# An antibody Fv against a *Streptomyces* S1 motif domain

An aromatic, greasy protein surface offers a binder plenty to press against, but it punishes polar groups that are buried without a partner. The site here posed that problem in mixed form: phenylalanines, a proline and a tryptophan lay among acidic side chains, a histidine and stretches of exposed backbone. A binder had to cover the greasy part while satisfying the polar part.

The target was an S1 motif domain-containing protein from *Streptomyces*; S1 domains are best known as RNA-binding folds. The binder was an antibody Fv, with a heavy chain (HC) and a light chain (LC), each numbered sequentially from its first residue.

Target sequence: MRDAWTALKQEFPFGSEVTGTVDRVAPFGIFISIDGGRPGSAFADVAGMHHGGTDGSLVMWPEVGDPVTGVVVDHTDGHEQLKLHLR

Starting design: VH: QVQLVQSGAEVRKPGASTKVSCKASGYTPTGSHFHWVRQAPGQGLEWMGIINTVPGATTYAQKLQGRVTMTRDTSTSTVYMELSSLRSEDTAVYYCARTLANPSDGNKGFYYWGQGTLVTVSS VL: QSVLTQPSSVSGTPGQRVTISCSGSSSLNGDGYFNWYQQLPGTAPKLLIYGGDHRASGVPDRFSGSKSGTSASLAISGLQSEDEADYYCAAFDRSDFYSVFGGGTKLTVL

The two are predicted to dock like this:
């Protein structure tokens, strides 16, 4: 069992707020680097970027380097990633 | 009703490029993922890549990396696939396809398909 | 890239149940997002099953899908002559964000 991933989950339980920086923009979402994690240790999928129910067809996604804040909605053990819904 | 209409058949010489368009009509939903799939004569389906039309982000099949480019024009609801350095092996019907609009996480099925575009590469 | 393996052909008689297997490799990460497509001669493929076991709109319930780990299966019960077609499984790799198709299976209705 990896101590770093276990520690990250303990620091950021479901419902906690996380800040980070966009690391990579991909077709199904964005990878986010957070303090205390590896680069890209958090991920927001398409649904997590439309928090609040916007149409999304005209919504600009964050770009690489942008600061973002999100809420932890899942711990994806297979990828050792926090899943975020962005504010 | 969503309909994907592709540009017409093309004949190209080896070494040339081709650019196939795919225009979406009907209801145009948020966050659309368009895929390109080709099928050589008598062969199976081969996935070429994906574009998300909101950010313009792409991922291409490894074997085509460096030769394929996918772009979009949001004002015309059109996606494009360009394949360069054509070879005879690139002769195929090229399809665009789209997933259902709203699922962010789970629906990877290609629910809507264009009619296909035959690209013939001959010397 | 990953490979999905299907039998090259299967056959059955009207009224029978046939199954088509689809086996993935370990590099697919086994997330279970298998899709099935039917392709009638001279036409674009048509989505039958998504997410391993969900029928697409308008697909009869005699078509069903199942999955286990890196493998999937399409079953067609009450086989009809109109079911004679090519069938493709497909999967999505969440690690590298690509799709892959199986080699296809020709179904012959005897």

Everything below, structures and outcomes alike, was computed from predicted models of the interface, not measured, and whether any of these designs really binds is unknown.

## HC CDR1 and CDR2 over target Pro27

The starting design was the first current lead. The mutant HC T30N + HC N52M + LC S95Y was a poorer predicted binder. In the lead, HC Asn52 hydrogen-bonded through its side chain to the backbone of target Pro27 and lay against Pro27 and Trp61. HC Thr30 only grazed Ser57, and LC Ser95 only grazed His79. The mutant's interface could not be placed reliably, so its new contacts are unknown. Methionine is a poor substitute for asparagine's hydrogen bonding, which may have contributed.

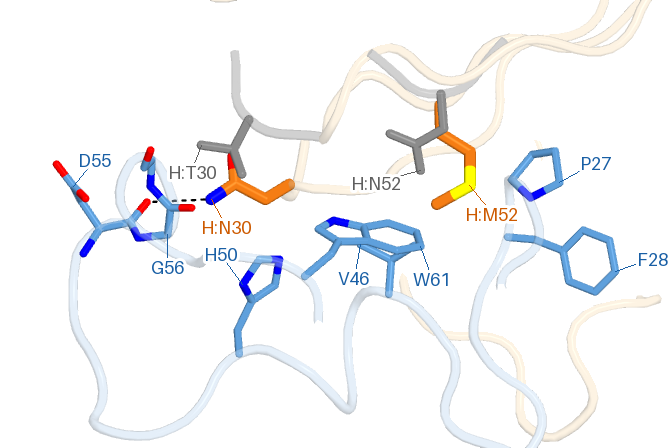
HC N52M and HC T30N near target Pro27, Trp61 and Ser57, with the old side chains in gray, the new ones in orange and the target's residues in blue. In every panel, a dashed line is a polar contact in that particular model; the text follows the consensus of the predictions, so the two can differ.

The next mutant carried one mutation, HC H33L, and was predicted to bind better, so Leu33 was carried forward. His33 had hydrogen-bonded to the backbone of Pro27 and rested on Pro27 and Phe28; Leu33 kept only the Pro27 packing. The shorter contact list does not explain the gain, though a nonpolar side chain plausibly suited this greasy spot better than a polar one.

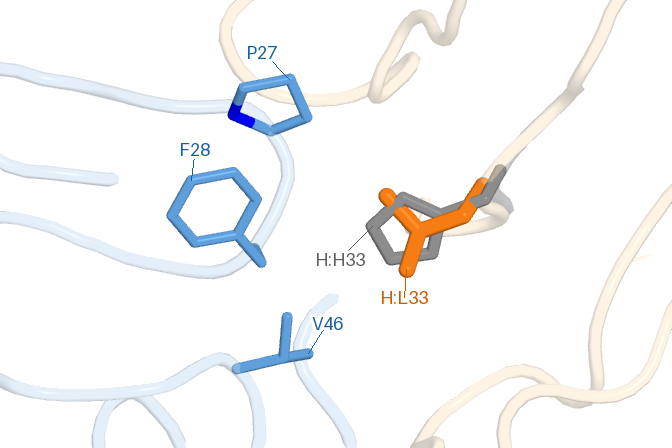
HC H33L beside target Pro27, Phe28 and Val46.

## LC CDR3 beside target Phe28 and His79

For the mutant LC S95N + LC F97Y, predicted affinity was essentially unchanged, and the current lead stayed in place. LC Phe97 had lain against target Phe28 and Phe31; Tyr97 kept both and also reached Phe43 and His79. Asn95, like Ser95, made only light contact, now with Gly78 as well as His79. Tyrosine preserved the aromatic ring, which may be why little changed, but the contacts do not show why the extra reach brought no gain.

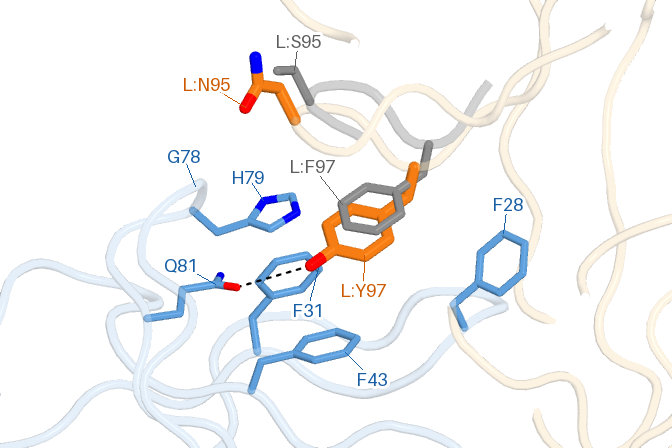
LC F97Y and LC S95N near target Phe28, Phe31, Phe43 and His79.

The mutant LC F92T + LC R94E + LC S95V was a better predicted binder, and all three mutations were carried forward. In the lead, Phe92 had no lasting contact, whereas Thr92 lay against target Phe28. Arg94 had packed against His79, and Glu94 gave that up. Val95 took over at His79, where Ser95 had only grazed it. Valine's larger nonpolar side chain may have helped there, but the three mutations cannot be separated.

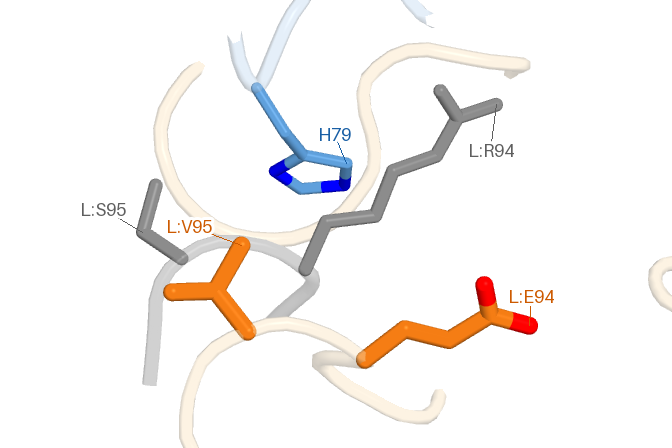
LC R94E and LC S95V near target His79.

## HC CDR2 between target Pro27 and Trp61

The mutant HC N52R + HC T58S was computed to be strongly unfavorable. Asn52 had held the backbone of target Pro27 while resting on Pro27 and Trp61, and Thr58 had touched Pro27 lightly. No dependable placement emerged for the mutant, so the contacts cannot say which mutation did the harm, or how.

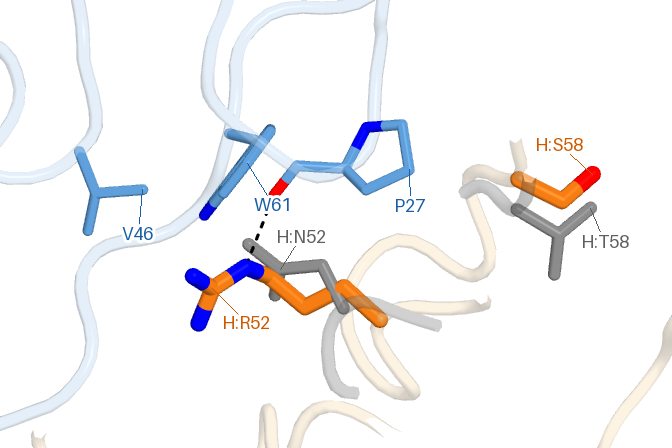
HC N52R and HC T58S near target Pro27, Val46 and Trp61.

The same arginine appeared in HC T30N + HC N52R, and again the predicted effect was strongly negative. This time the model was clearer: Arg52 kept the hydrogen bond to the Pro27 backbone and the packing on Pro27 and Trp61. Asn30 lost Thr30's light touch on Asp55 and Ser57. Nearby, HC Val54 came off Trp61 and HC Pro55 came off Val25. The bulkier arginine may have displaced these neighbors, even though its own contacts looked intact.

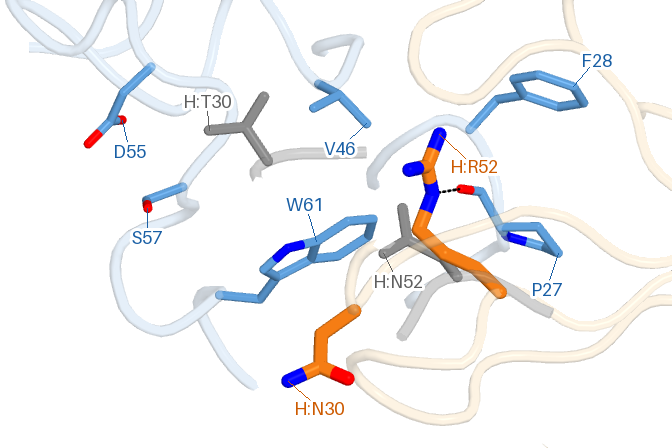
HC N52R and HC T30N near target Pro27, Trp61, Asp55 and Ser57.

The mutant HC T30L + HC V54G was predicted to bind worse. Leu30 moved onto target Leu58, and Gly54 merely brushed Leu58 where Val54 had lain against Trp61. There were gains: HC Leu33 reached Val46, and LC Asn29 hydrogen-bonded to His79. They did not compensate. Glycine has no side chain with which to cover Trp61, a likely part of the cost, though Leu30 came with it.

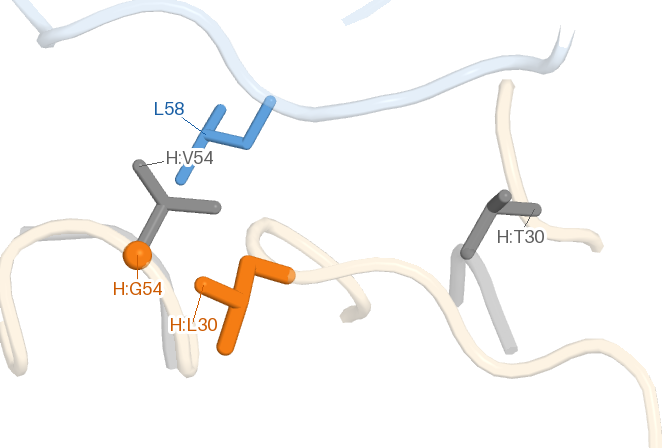
HC T30L and HC V54G near target Leu58, with the old binder laid onto the new pose.

With HC N52L + HC A57W, predicted affinity was far lower. Asn52 again stood to lose its hydrogen bond to the Pro27 backbone, and Ala57 had fitted against target Val25, Ala26 and Pro27. The mutant's interface was not resolved with any certainty. Tryptophan is far larger than alanine and may not have fitted so close to the target, but leucine at 52 is an equally open suspect.

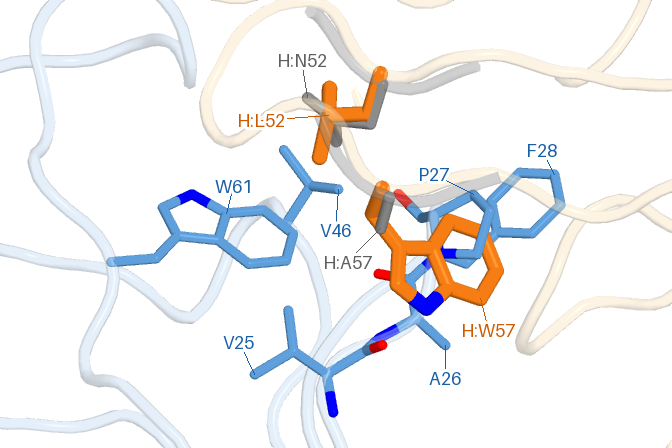
HC A57W and HC N52L near target Val25, Ala26, Pro27 and Trp61, with the mutant laid onto the earlier design's pose.

## HC CDR3 and LC CDR3 around target Phe28

The mutant HC G106Y + LC F97S was a better predicted binder, and both mutations were carried forward. Gly106 had made no steady contact; Tyr106 lay against target Phe28 and Val46. Phe97 had covered Ala26, Phe28, Phe31 and Phe43, while Ser97 rested on Pro27. The binder shifted, bringing LC Val95 onto Phe31 and Phe43, but HC Asp105 lost its salt bridge with Lys83. The new aromatic ring on the heavy chain may have made up for the one lost from the light chain; neither mutation was tested alone.

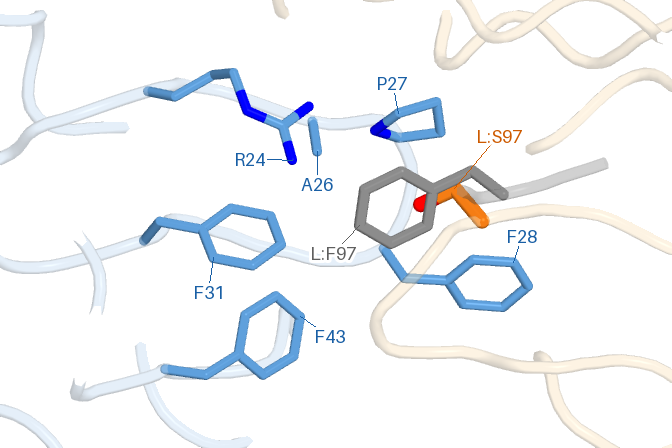
LC F97S near target Ala26, Pro27, Phe28, Phe31 and Phe43.

The mutant HC T28N + HC N102G was also computed to be favorable, and it became the current lead. Neither position touched the target steadily before or after, so no direct contact explains the result. One change appeared elsewhere: LC Glu94 no longer sat close to target Asp45. Less repulsion between these two negative charges is a possible, unproven reason.

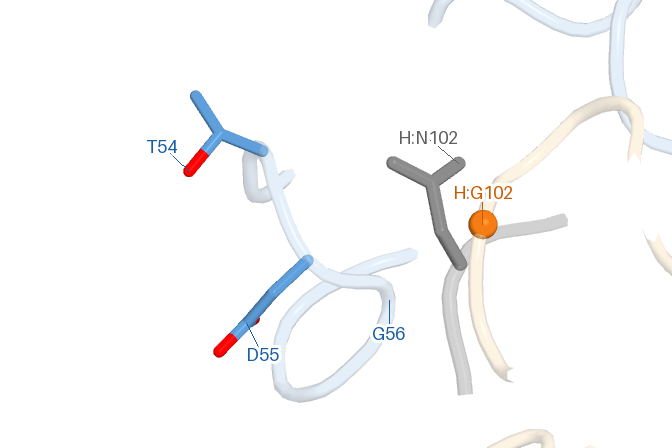
HC N102G near target Thr54, Asp55 and Gly56.

## HC loops from target Ser57 to Ala47

The mutant HC T30L + HC A57V was a poorer predicted binder. Leu30 exchanged Thr30's packing on target Ser57 for a faint touch on Leu58. Val57 kept Ala57's contacts with Val25, Ala26 and Pro27. HC Thr59 gained packing on Pro27, and LC Ser97 gained a hydrogen bond to the backbone of Phe28. LC Glu94, however, was again close to the like-charged Asp45, which may have offset those gains.

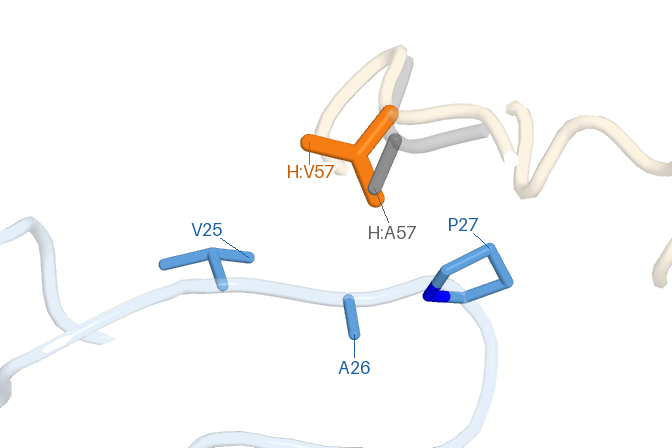
HC A57V near target Val25, Ala26 and Pro27.

For HC G31N + HC P103G, the predicted effect was strongly negative. Position 31 had no steady contact with either residue. Pro103 had formed a backbone-to-backbone hydrogen bond with target Ala47, which Gly103 lost. The binder also shifted: HC Tyr106 left Phe28 and lost its hydrogen bond to Asp45, while HC Lys108 and LC Glu94 moved onto Phe28. Charged side chains were probably a weaker match for that aromatic ring than tyrosine had been.

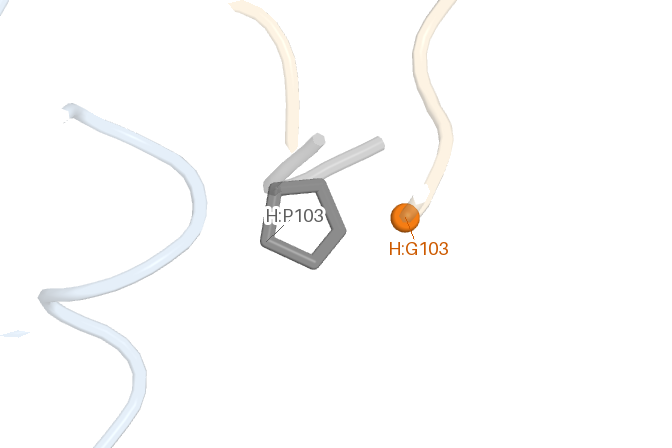
HC P103G with the old binder laid onto the new pose, where no target residue was close enough to be drawn.

## LC CDR3 and HC CDR2 at the strands

The mutant LC E94S + LC S97R was predicted to bind far worse. Glu94 had brushed target Phe28 and Phe43; Ser94 instead formed a hydrogen bond to His79 through its backbone. Ser97 had rested on Pro27 and Phe28, and Arg97 kept only Phe28. In the shifted pose, HC Tyr106 lost its hydrogen bond to Asp45, LC Asp93 lost its own to His79, and LC Val95 left Phe31. A large, charged arginine against a greasy surface is a plausible cause, though Ser94 may have contributed.

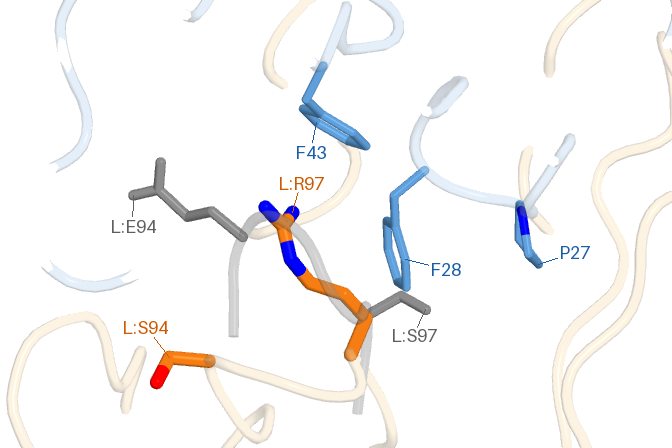
LC S97R and LC E94S near target Pro27, Phe28 and Phe43.

The mutant HC A57I + LC V95L + LC S97I was computed to be highly unfavorable. Ile57 reached target Trp61 but lost Ala26. Leu95 gave up Val95's packing on Phe31, Phe43 and His79, leaving a backbone hydrogen bond to Arg24. Ile97 lay against Arg24, Ala26 and Phe28. As the pose shifted, HC Ile50 left Phe28, HC Pro55 left Val25, and HC Tyr106 lost Asp45. All three replacements were larger, and their combined bulk may have forced the shift.

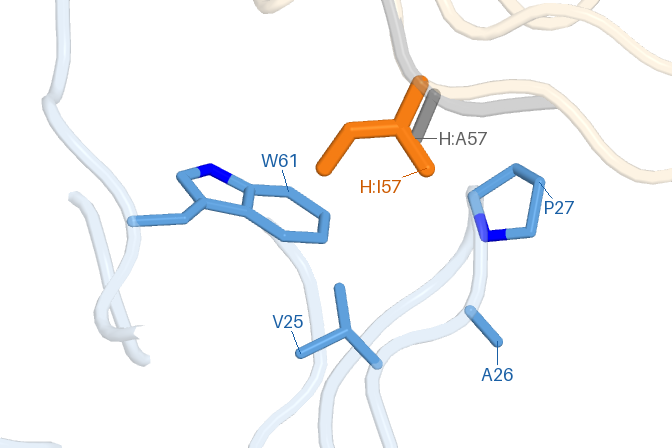
HC A57I near target Val25, Ala26, Pro27 and Trp61, with the old binder laid onto the new pose.

With HC Y27R + HC P55Y + HC T58S, predicted affinity was far lower. Tyr55 kept Pro55's packing on target Val25 and Trp61, added Ile30, and hydrogen-bonded through its side chain to the backbone of Pro62. Arg27 lost a light touch on Asp55, and Ser58 grazed Pro27 as Thr58 had. Yet HC Leu33 came off Pro27 and HC Ala57 off Val25. The larger tyrosine may have gained its contacts at its neighbors' expense.

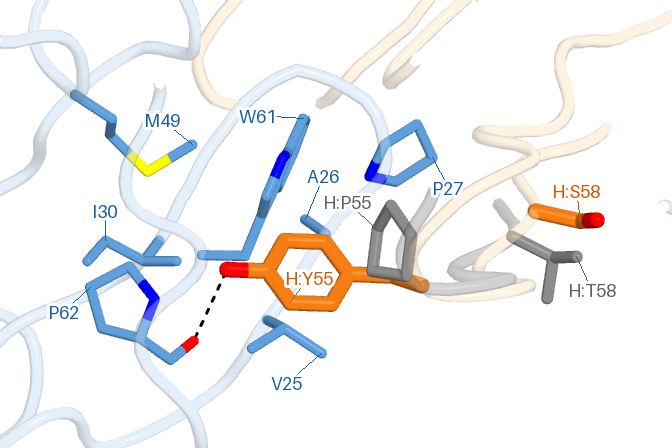
HC P55Y and HC T58S near target Val25, Pro27, Trp61 and Pro62.

## The best design and what this target wants

The best design overall was the lead set by HC T28N + HC N102G. It also carried HC H33L, HC G106Y, LC F92T, LC R94E, LC S95V and LC F97S, and it was a far better predicted binder than the starting design.

Final design: VH: QVQLVQSGAEVRKPGASTKVSCKASGYNPTGSLFHWVRQAPGQGLEWMGIINTVPGATTYAQKLQGRVTMTRDTSTSTVYMELSSLRSEDTAVYYCARTLAGPSDYNKGFYYWGQGTLVTVSS VL: QSVLTQPSSVSGTPGQRVTISCSGSSSLNGDGYFNWYQQLPGTAPKLLIYGGDHRASGVPDRFSGSKSGTSASLAISGLQSEDEADYYCAATDEVDSYSVFGGGTKLTVL

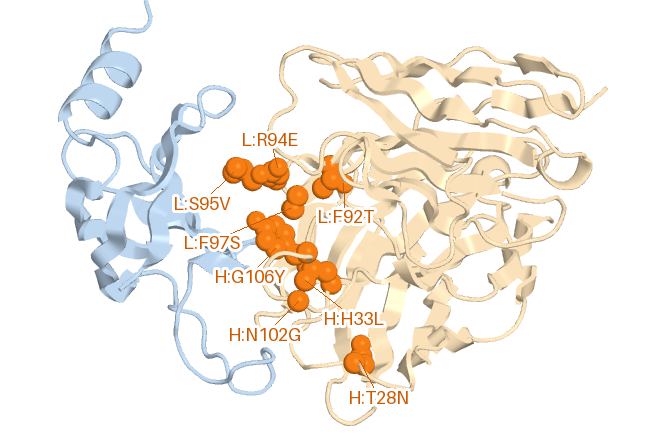
The whole final complex, with the target in pale blue, the binder in pale orange and the side chains that differ from the start as orange spheres.

The predictions favored a compact, mostly nonpolar HC surface over target Pro27 and Trp61. Leucine at HC 33 had the clearest support, having been tested alone. Asparagine at HC 52 paired a hydrogen bond with packing; methionine, leucine and arginine all appeared in poorer mutants, and arginine did so even with those contacts kept. Small alanine at HC 57 outlasted valine, isoleucine and tryptophan. Val54 and Pro55 covered Trp61, and their replacements fared worse. Each of these comparisons except that at HC 33 involved companion mutations, so they are leanings, not proofs.

Around Phe28, the predictions favored an aromatic side chain at HC 106 that could also hydrogen-bond to Asp45, with a small serine at LC 97 beside it. Medium-sized, nonpolar valine suited LC 95, and LC Asp93 and Asp96 supplied hydrogen bonds to His79. HC Pro103 was worth keeping for its backbone bond to Ala47.

The main things to avoid were extra bulk where the chains already fitted closely, arginine at HC 52 or LC 97, and negative charge crowding Asp45. That last point is tentative: Glu94 belonged to the best design, and replacing it along with Ser97 gave a poorer prediction. New contacts alone were no guarantee, since several mutants gained some while their neighbors lost others.